Interviewer: The target is the flagellar protein FlgN from Oceanobacillus alkalisoli: MNELRLALTELTNLHRELLDISVEKTEWIKAGNIDNLQQTLVNERQLVRKIEKAEKIRTRLVNNWVEAEGMTEPNPTITFILEQMINETDKRELEEVAIGLTKVITELKAQEKLNLALINQSMQFVHMSLDLMSPSLKNMNYSNTDKPSTEQPNRSIFDSKA

The starting design is a 72-residue minibinder: DDDDDDEIEKLLKIVREEIAFFAAVKKKSDDDDDDDSKEFEKIIRRRSTANVLLMLAFLLLKVIIRRQKNNN

How does it sit on the target?

Designer: The predictions give it no reliable position. All the structures and binding effects here come from computation, not measurement.

Interviewer: The first mutant changes the binder by F21N, D36N and L54V. What happens?

Designer: F21 is in the first helix, D36 and L54 are in the second, and none has dependable contacts. The predicted effect is negative, so the starting design stays. The mutant has no settled position either, leaving no contacts to explain the result.

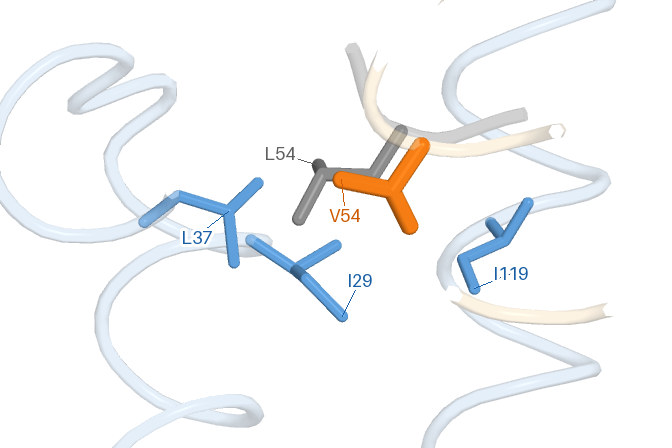
Binder mutation L54V is shown near target I29, L37 and I119, with the old side chain gray, the new one orange and target residues blue. The close-ups each come from a single predicted structure, whose polar contacts are dashed; only those that persist from model to model count as bonds in the text.

Interviewer: What about I14M in the first helix and F40M in the second?

Designer: Neither old residue has a definite partner. The predicted effect is strongly positive, and this becomes the running best. The binder now settles into place, with M14 against target L37 and Q38, and M40 against target E52 and E55. Flexible methionines may fit these surfaces more easily, though neither can be credited alone.

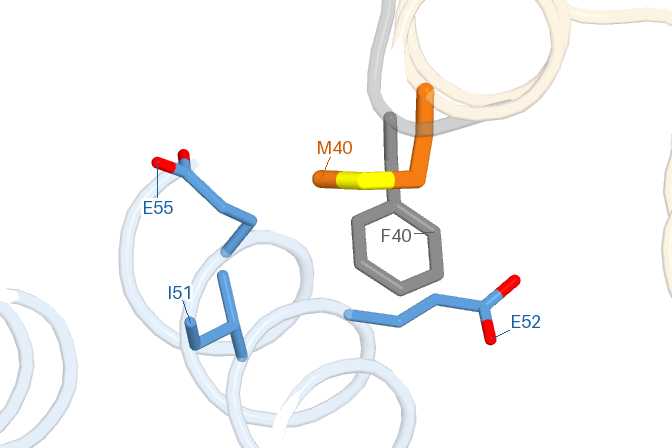
F40M is shown with target I51, E52 and E55, the old binder laid onto the new pose.

Interviewer: And adding K10Y and N70D?

Designer: Binder K10 lies against target I34 and Q38, hydrogen-bonds to that glutamine and forms a salt bridge with target D35. Binder N70 has no lasting contact. The predicted effect is strongly negative. The binder loses its defined placement, plausibly because tyrosine cannot replace lysine's charge pairing, although N70D may contribute.

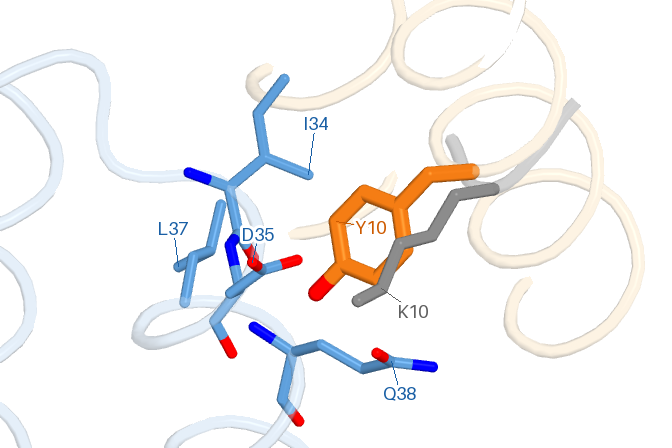
K10Y is shown with target I34, D35, L37 and Q38, the mutant laid onto the earlier design's pose.

Interviewer: How do R47I, L54I and R67I fare, all in the second helix?

Designer: Binder R47 touches target L18 and pairs with target E44 and E112, close to the target's positive K25. Binder L54 meets target I29, L37 and I119, while R67 meets target M133. Together they have a negative predicted effect.

I47 touches target L18 and E112 without salt bridges, I54 loses target L37, and I67 keeps target M133. The binder also shifts, gaining a salt bridge from D34 to target R58 but losing one from D32 to target K56. The missing charge at 47 could matter, but the causes are entangled.

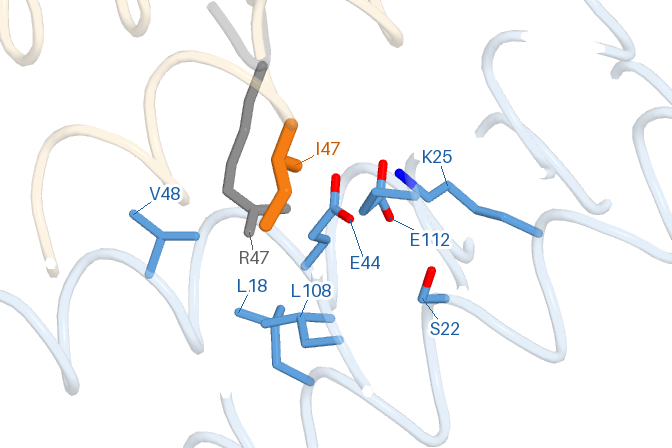
R47I is shown among target residues including L18, K25, E44 and E112.

Interviewer: Suppose L54I comes with A57L.

Designer: L54 has those same three hydrophobic partners, and binder A57 touches target M123. Here the predicted effect is large and positive, so both mutations carry forward. I54 keeps all three partners, and L57 reaches target S122 as well as M123. Elsewhere, binder R46 pairs with target E112, R47 hydrogen-bonds to target S22, and L56 meets target M123. Leucine probably fills space that alanine leaves open, though its contribution is not isolated.

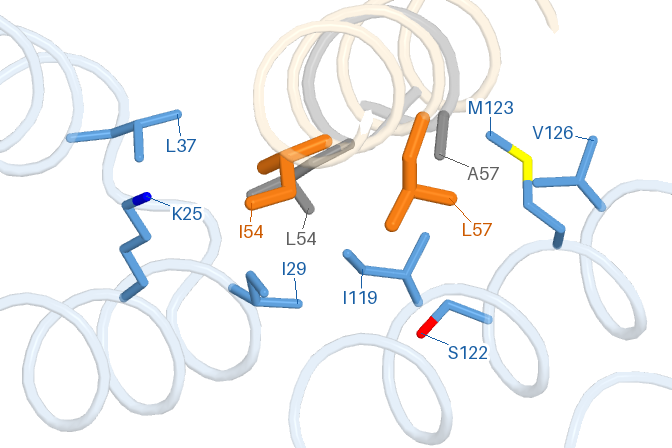
L54I and A57L are shown with target residues including I29, L37, I119, S122 and M123.

Interviewer: What do I43D, A50I and I65K do?

Designer: Binder A50 only grazes target I119, and the two isoleucines have no stable partners. The predicted effect is positive, making this the running best. I50 rests against target E112, D43 brushes target K109, and K65 stays free. Binder R47 trades its salt bridge with target E44 for packing, loses its bond to target S22 and no longer sits near target K25. The gain may reflect fuller packing at 50, polar residues replacing unused hydrophobic ones, or both.

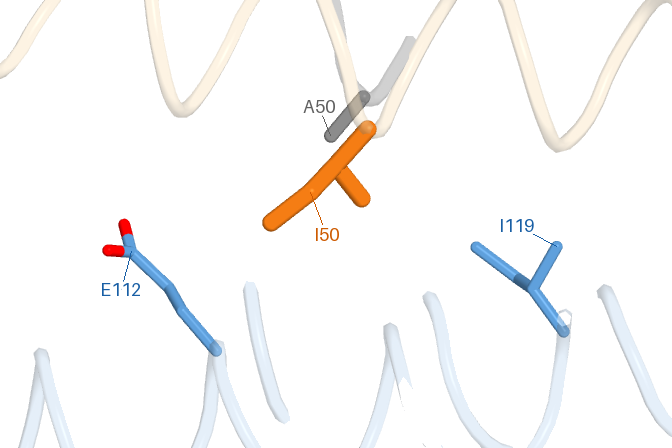
A50I is shown with target E112 and I119.

Interviewer: Next, D33G and N51D?

Designer: Binder D33 is a loop residue without a steady partner. N51, in the second helix, hydrogen-bonds to target K25 and E44 and touches target L41. This pair has a strongly negative predicted effect. G33 remains free, while D51 keeps target L41 and forms a salt bridge with target K25, but puts a negative charge beside target E44. That repulsion may outweigh the new attraction, and aspartate also lacks asparagine's hydrogen-bond donor.

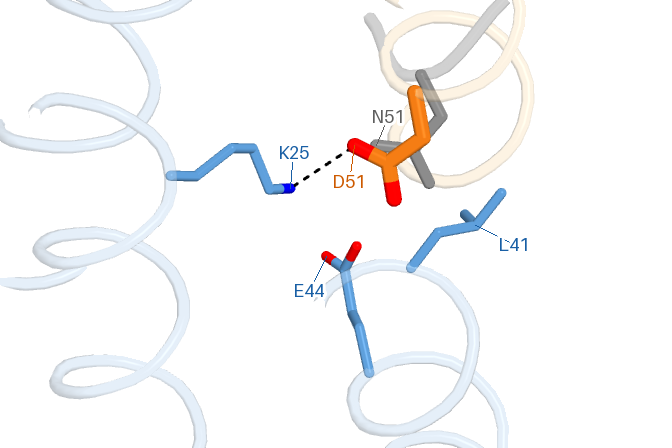
N51D is shown with target K25, L41 and E44.

Interviewer: And D33G with S37T?

Designer: Neither binder residue holds on to the target. The predicted effect is neutral, and the running best stays. The replacements make no lasting contacts either. Glycine thus seems tolerated at 33, which points to N51D as the previous mutant's problem.

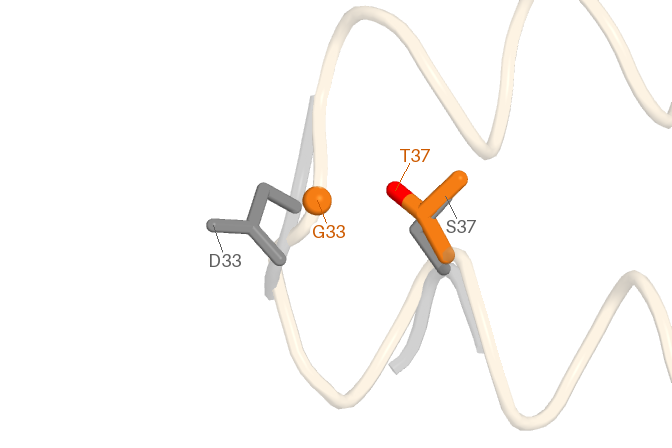
D33G and S37T are shown, with no target residue close enough to draw.

Interviewer: What if D33G comes with D4L?

Designer: Binder D4, early in the first helix, also lacks a regular partner. Again the predicted effect is about nil. Neither new residue engages the target, although binder M14 gains contact with target I34. A leucine with nothing to rest against presumably adds little.

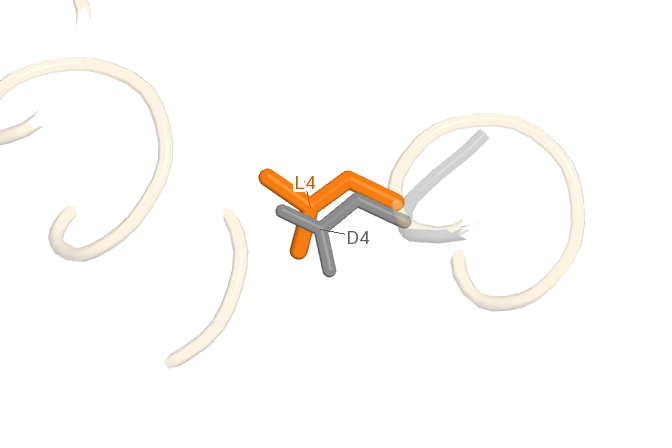
D4L is shown, with no target residue near enough to draw.

Interviewer: How about I19T, N51D and R66K?

Designer: Of these binder residues, only N51 has steady contacts, with target K25, L41 and E44. The predicted effect comes out negative. T19 and K66 remain unengaged, and D51 again pairs with target K25 while facing target E44. The same repulsion is the likely cause, but the contacts do not explain why the loss is smaller.

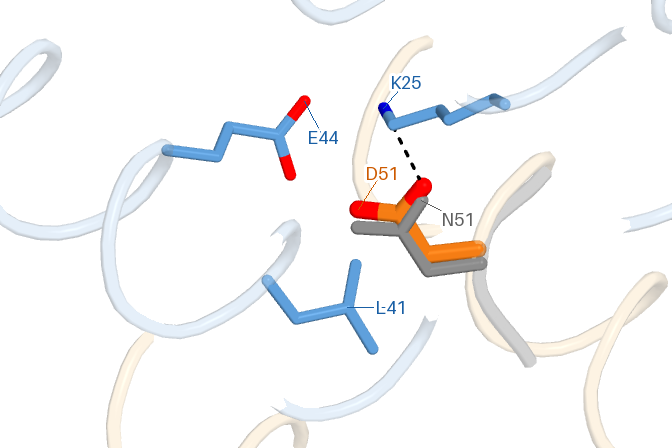
N51D is shown beside target K25, L41 and E44.

Interviewer: Then I44F, N51D and L60I?

Designer: Binder I44 touches target V48, N51 has its two hydrogen bonds, and L60 lies on target M123 and V126. A large negative effect is predicted. F44 keeps target V48 and adds E52, I60 keeps both partners, and D51 sits between target K25 and E44. With the packing partners preserved, the aspartate is again the suspect.

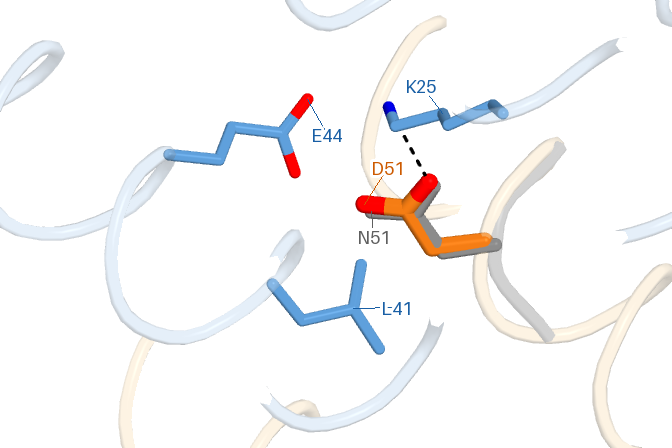
Target K25, L41 and E44 are drawn around N51D.

Interviewer: What comes of A24E, S37T and N70E?

Designer: None of the three binder residues contacts the target consistently. The predicted effect is neutral, so they are not kept. E24 forms a salt bridge with target R49, while the others stay free. Such a bridge may gain little over leaving both charges in water.

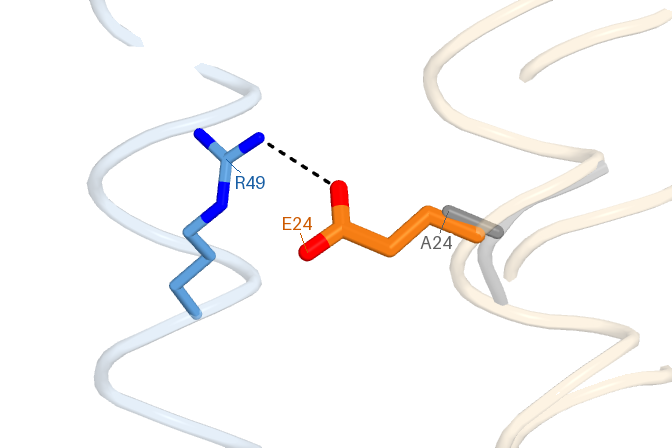
A24E is shown with target R49.

Interviewer: And just I44F with N51D?

Designer: Binder I44 starts on target V48, and N51 on target K25, L41 and E44. The predicted effect is strongly negative, so the earlier loss does not require L60I. F44 again reaches target E52, and D51 has the same mixed charge environment. Every mutant containing N51D falls behind, which implicates it, though the bulky phenylalanine may add a cost.

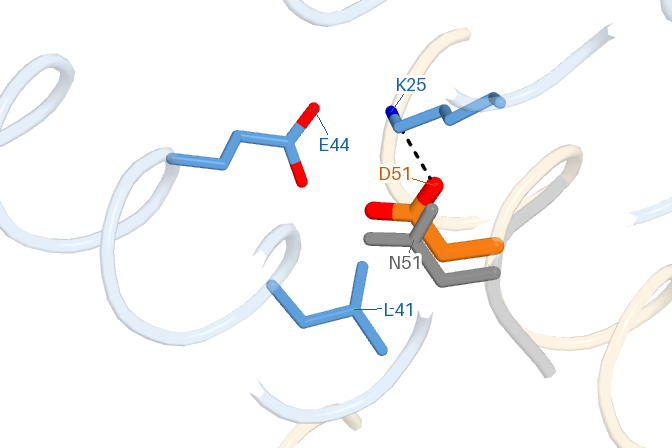
N51D is shown next to target K25, L41 and E44.

Interviewer: What about E17K, F21W and D43E?

Designer: Binder E17 forms a salt bridge with target R45, F21 lies across target R45, V48 and R49, and D43 skims target K109. The predicted effect is essentially neutral. K17 touches target R45 despite their like charges, W21 loses target R49, and E43 keeps its light contact. Perhaps the long, flexible side chains can hold their charges apart, but the contacts alone do not explain the tolerance.

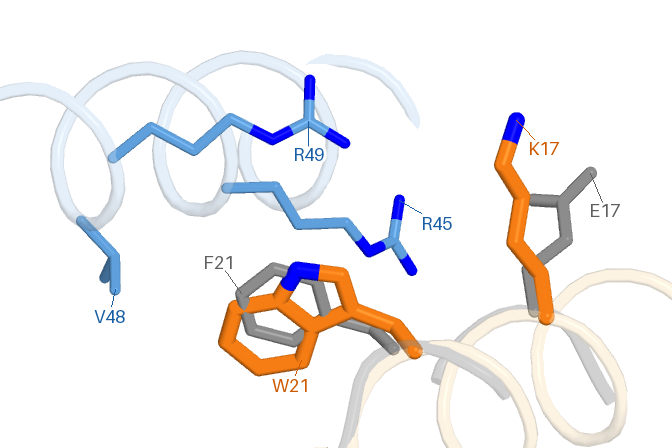
F21W and E17K are shown with target R45, V48 and R49.

Interviewer: How do L60I and R67Q compare with the running best?

Designer: Binder L60 rests on target M123 and V126, and R67 on target M133. No appreciable effect is predicted. I60 retains both partners, whereas Q67 has no lasting contact. Either aliphatic shape seems to serve at 60, and the contact from 67 looks dispensable.

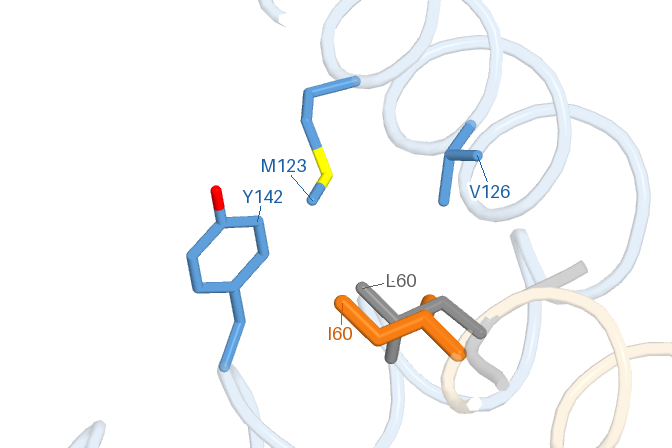
L60I is shown with target M123, V126 and Y142.

Interviewer: And R47I with L61F?

Designer: Binder R47 now touches target L18 and E44 and pairs with target E112, while L61 meets target F125 and V126. The predicted effect is neutral, leaving the running best in place. I47 keeps only target E44, F61 keeps only target V126, and binder R46 adds packing against target E112. Arginine at 47 therefore seems inessential here, perhaps because its neighbour still engages that glutamate.

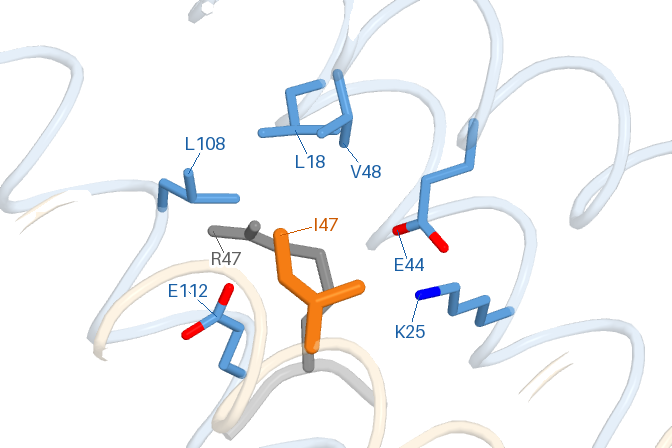
R47I is shown with target residues including L18, E44 and E112.

Interviewer: Which design is best overall?

Designer: The one carrying I14M, F40M, I43D, A50I, L54I, A57L and I65K: DDDDDDEIEKLLKMVREEIAFFAAVKKKSDDDDDDDSKEMEKDIRRRSTINVLIMLLFLLLKVIKRRQKNNN

Relative to the start, the predicted effect is strongly positive, and the interface is modelled with confidence.

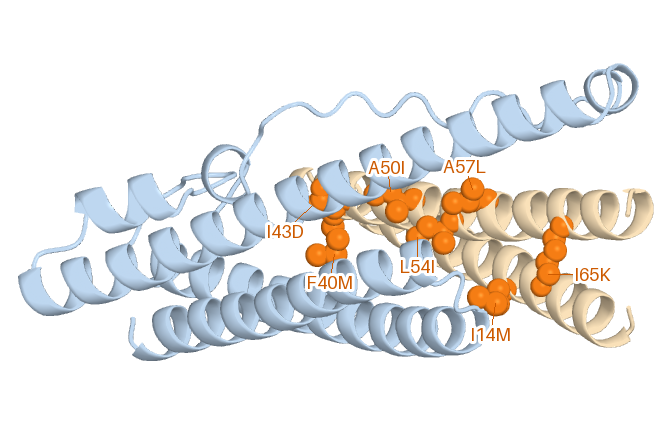
The whole final complex is shown with the target pale blue, the binder pale orange and side chains that differ from the start as orange spheres.

Interviewer: So what does this target want from a binder?

Designer: The predictions favor a long hydrophobic face on the second helix. Binder I54 and F58 cover target I29 and L37, while L53, L56, L57, L60, L61 and I64 follow the target helix from I119 to M133. The gains come with methionines at binder positions 14 and 40 and larger aliphatic side chains at 50 and 57, always as grouped mutations.

Around that face, they favor matched polar groups: lysine at binder 10 for target D35, arginine at 46 for target E112, and especially neutral asparagine at 51 between target K25 and E44. They argue against aspartate at 51 and, less certainly, tyrosine at 10. Binder positions 17, 33, 60 and 67 look more forgiving, and an extra salt bridge from 24 brings no evident predicted benefit.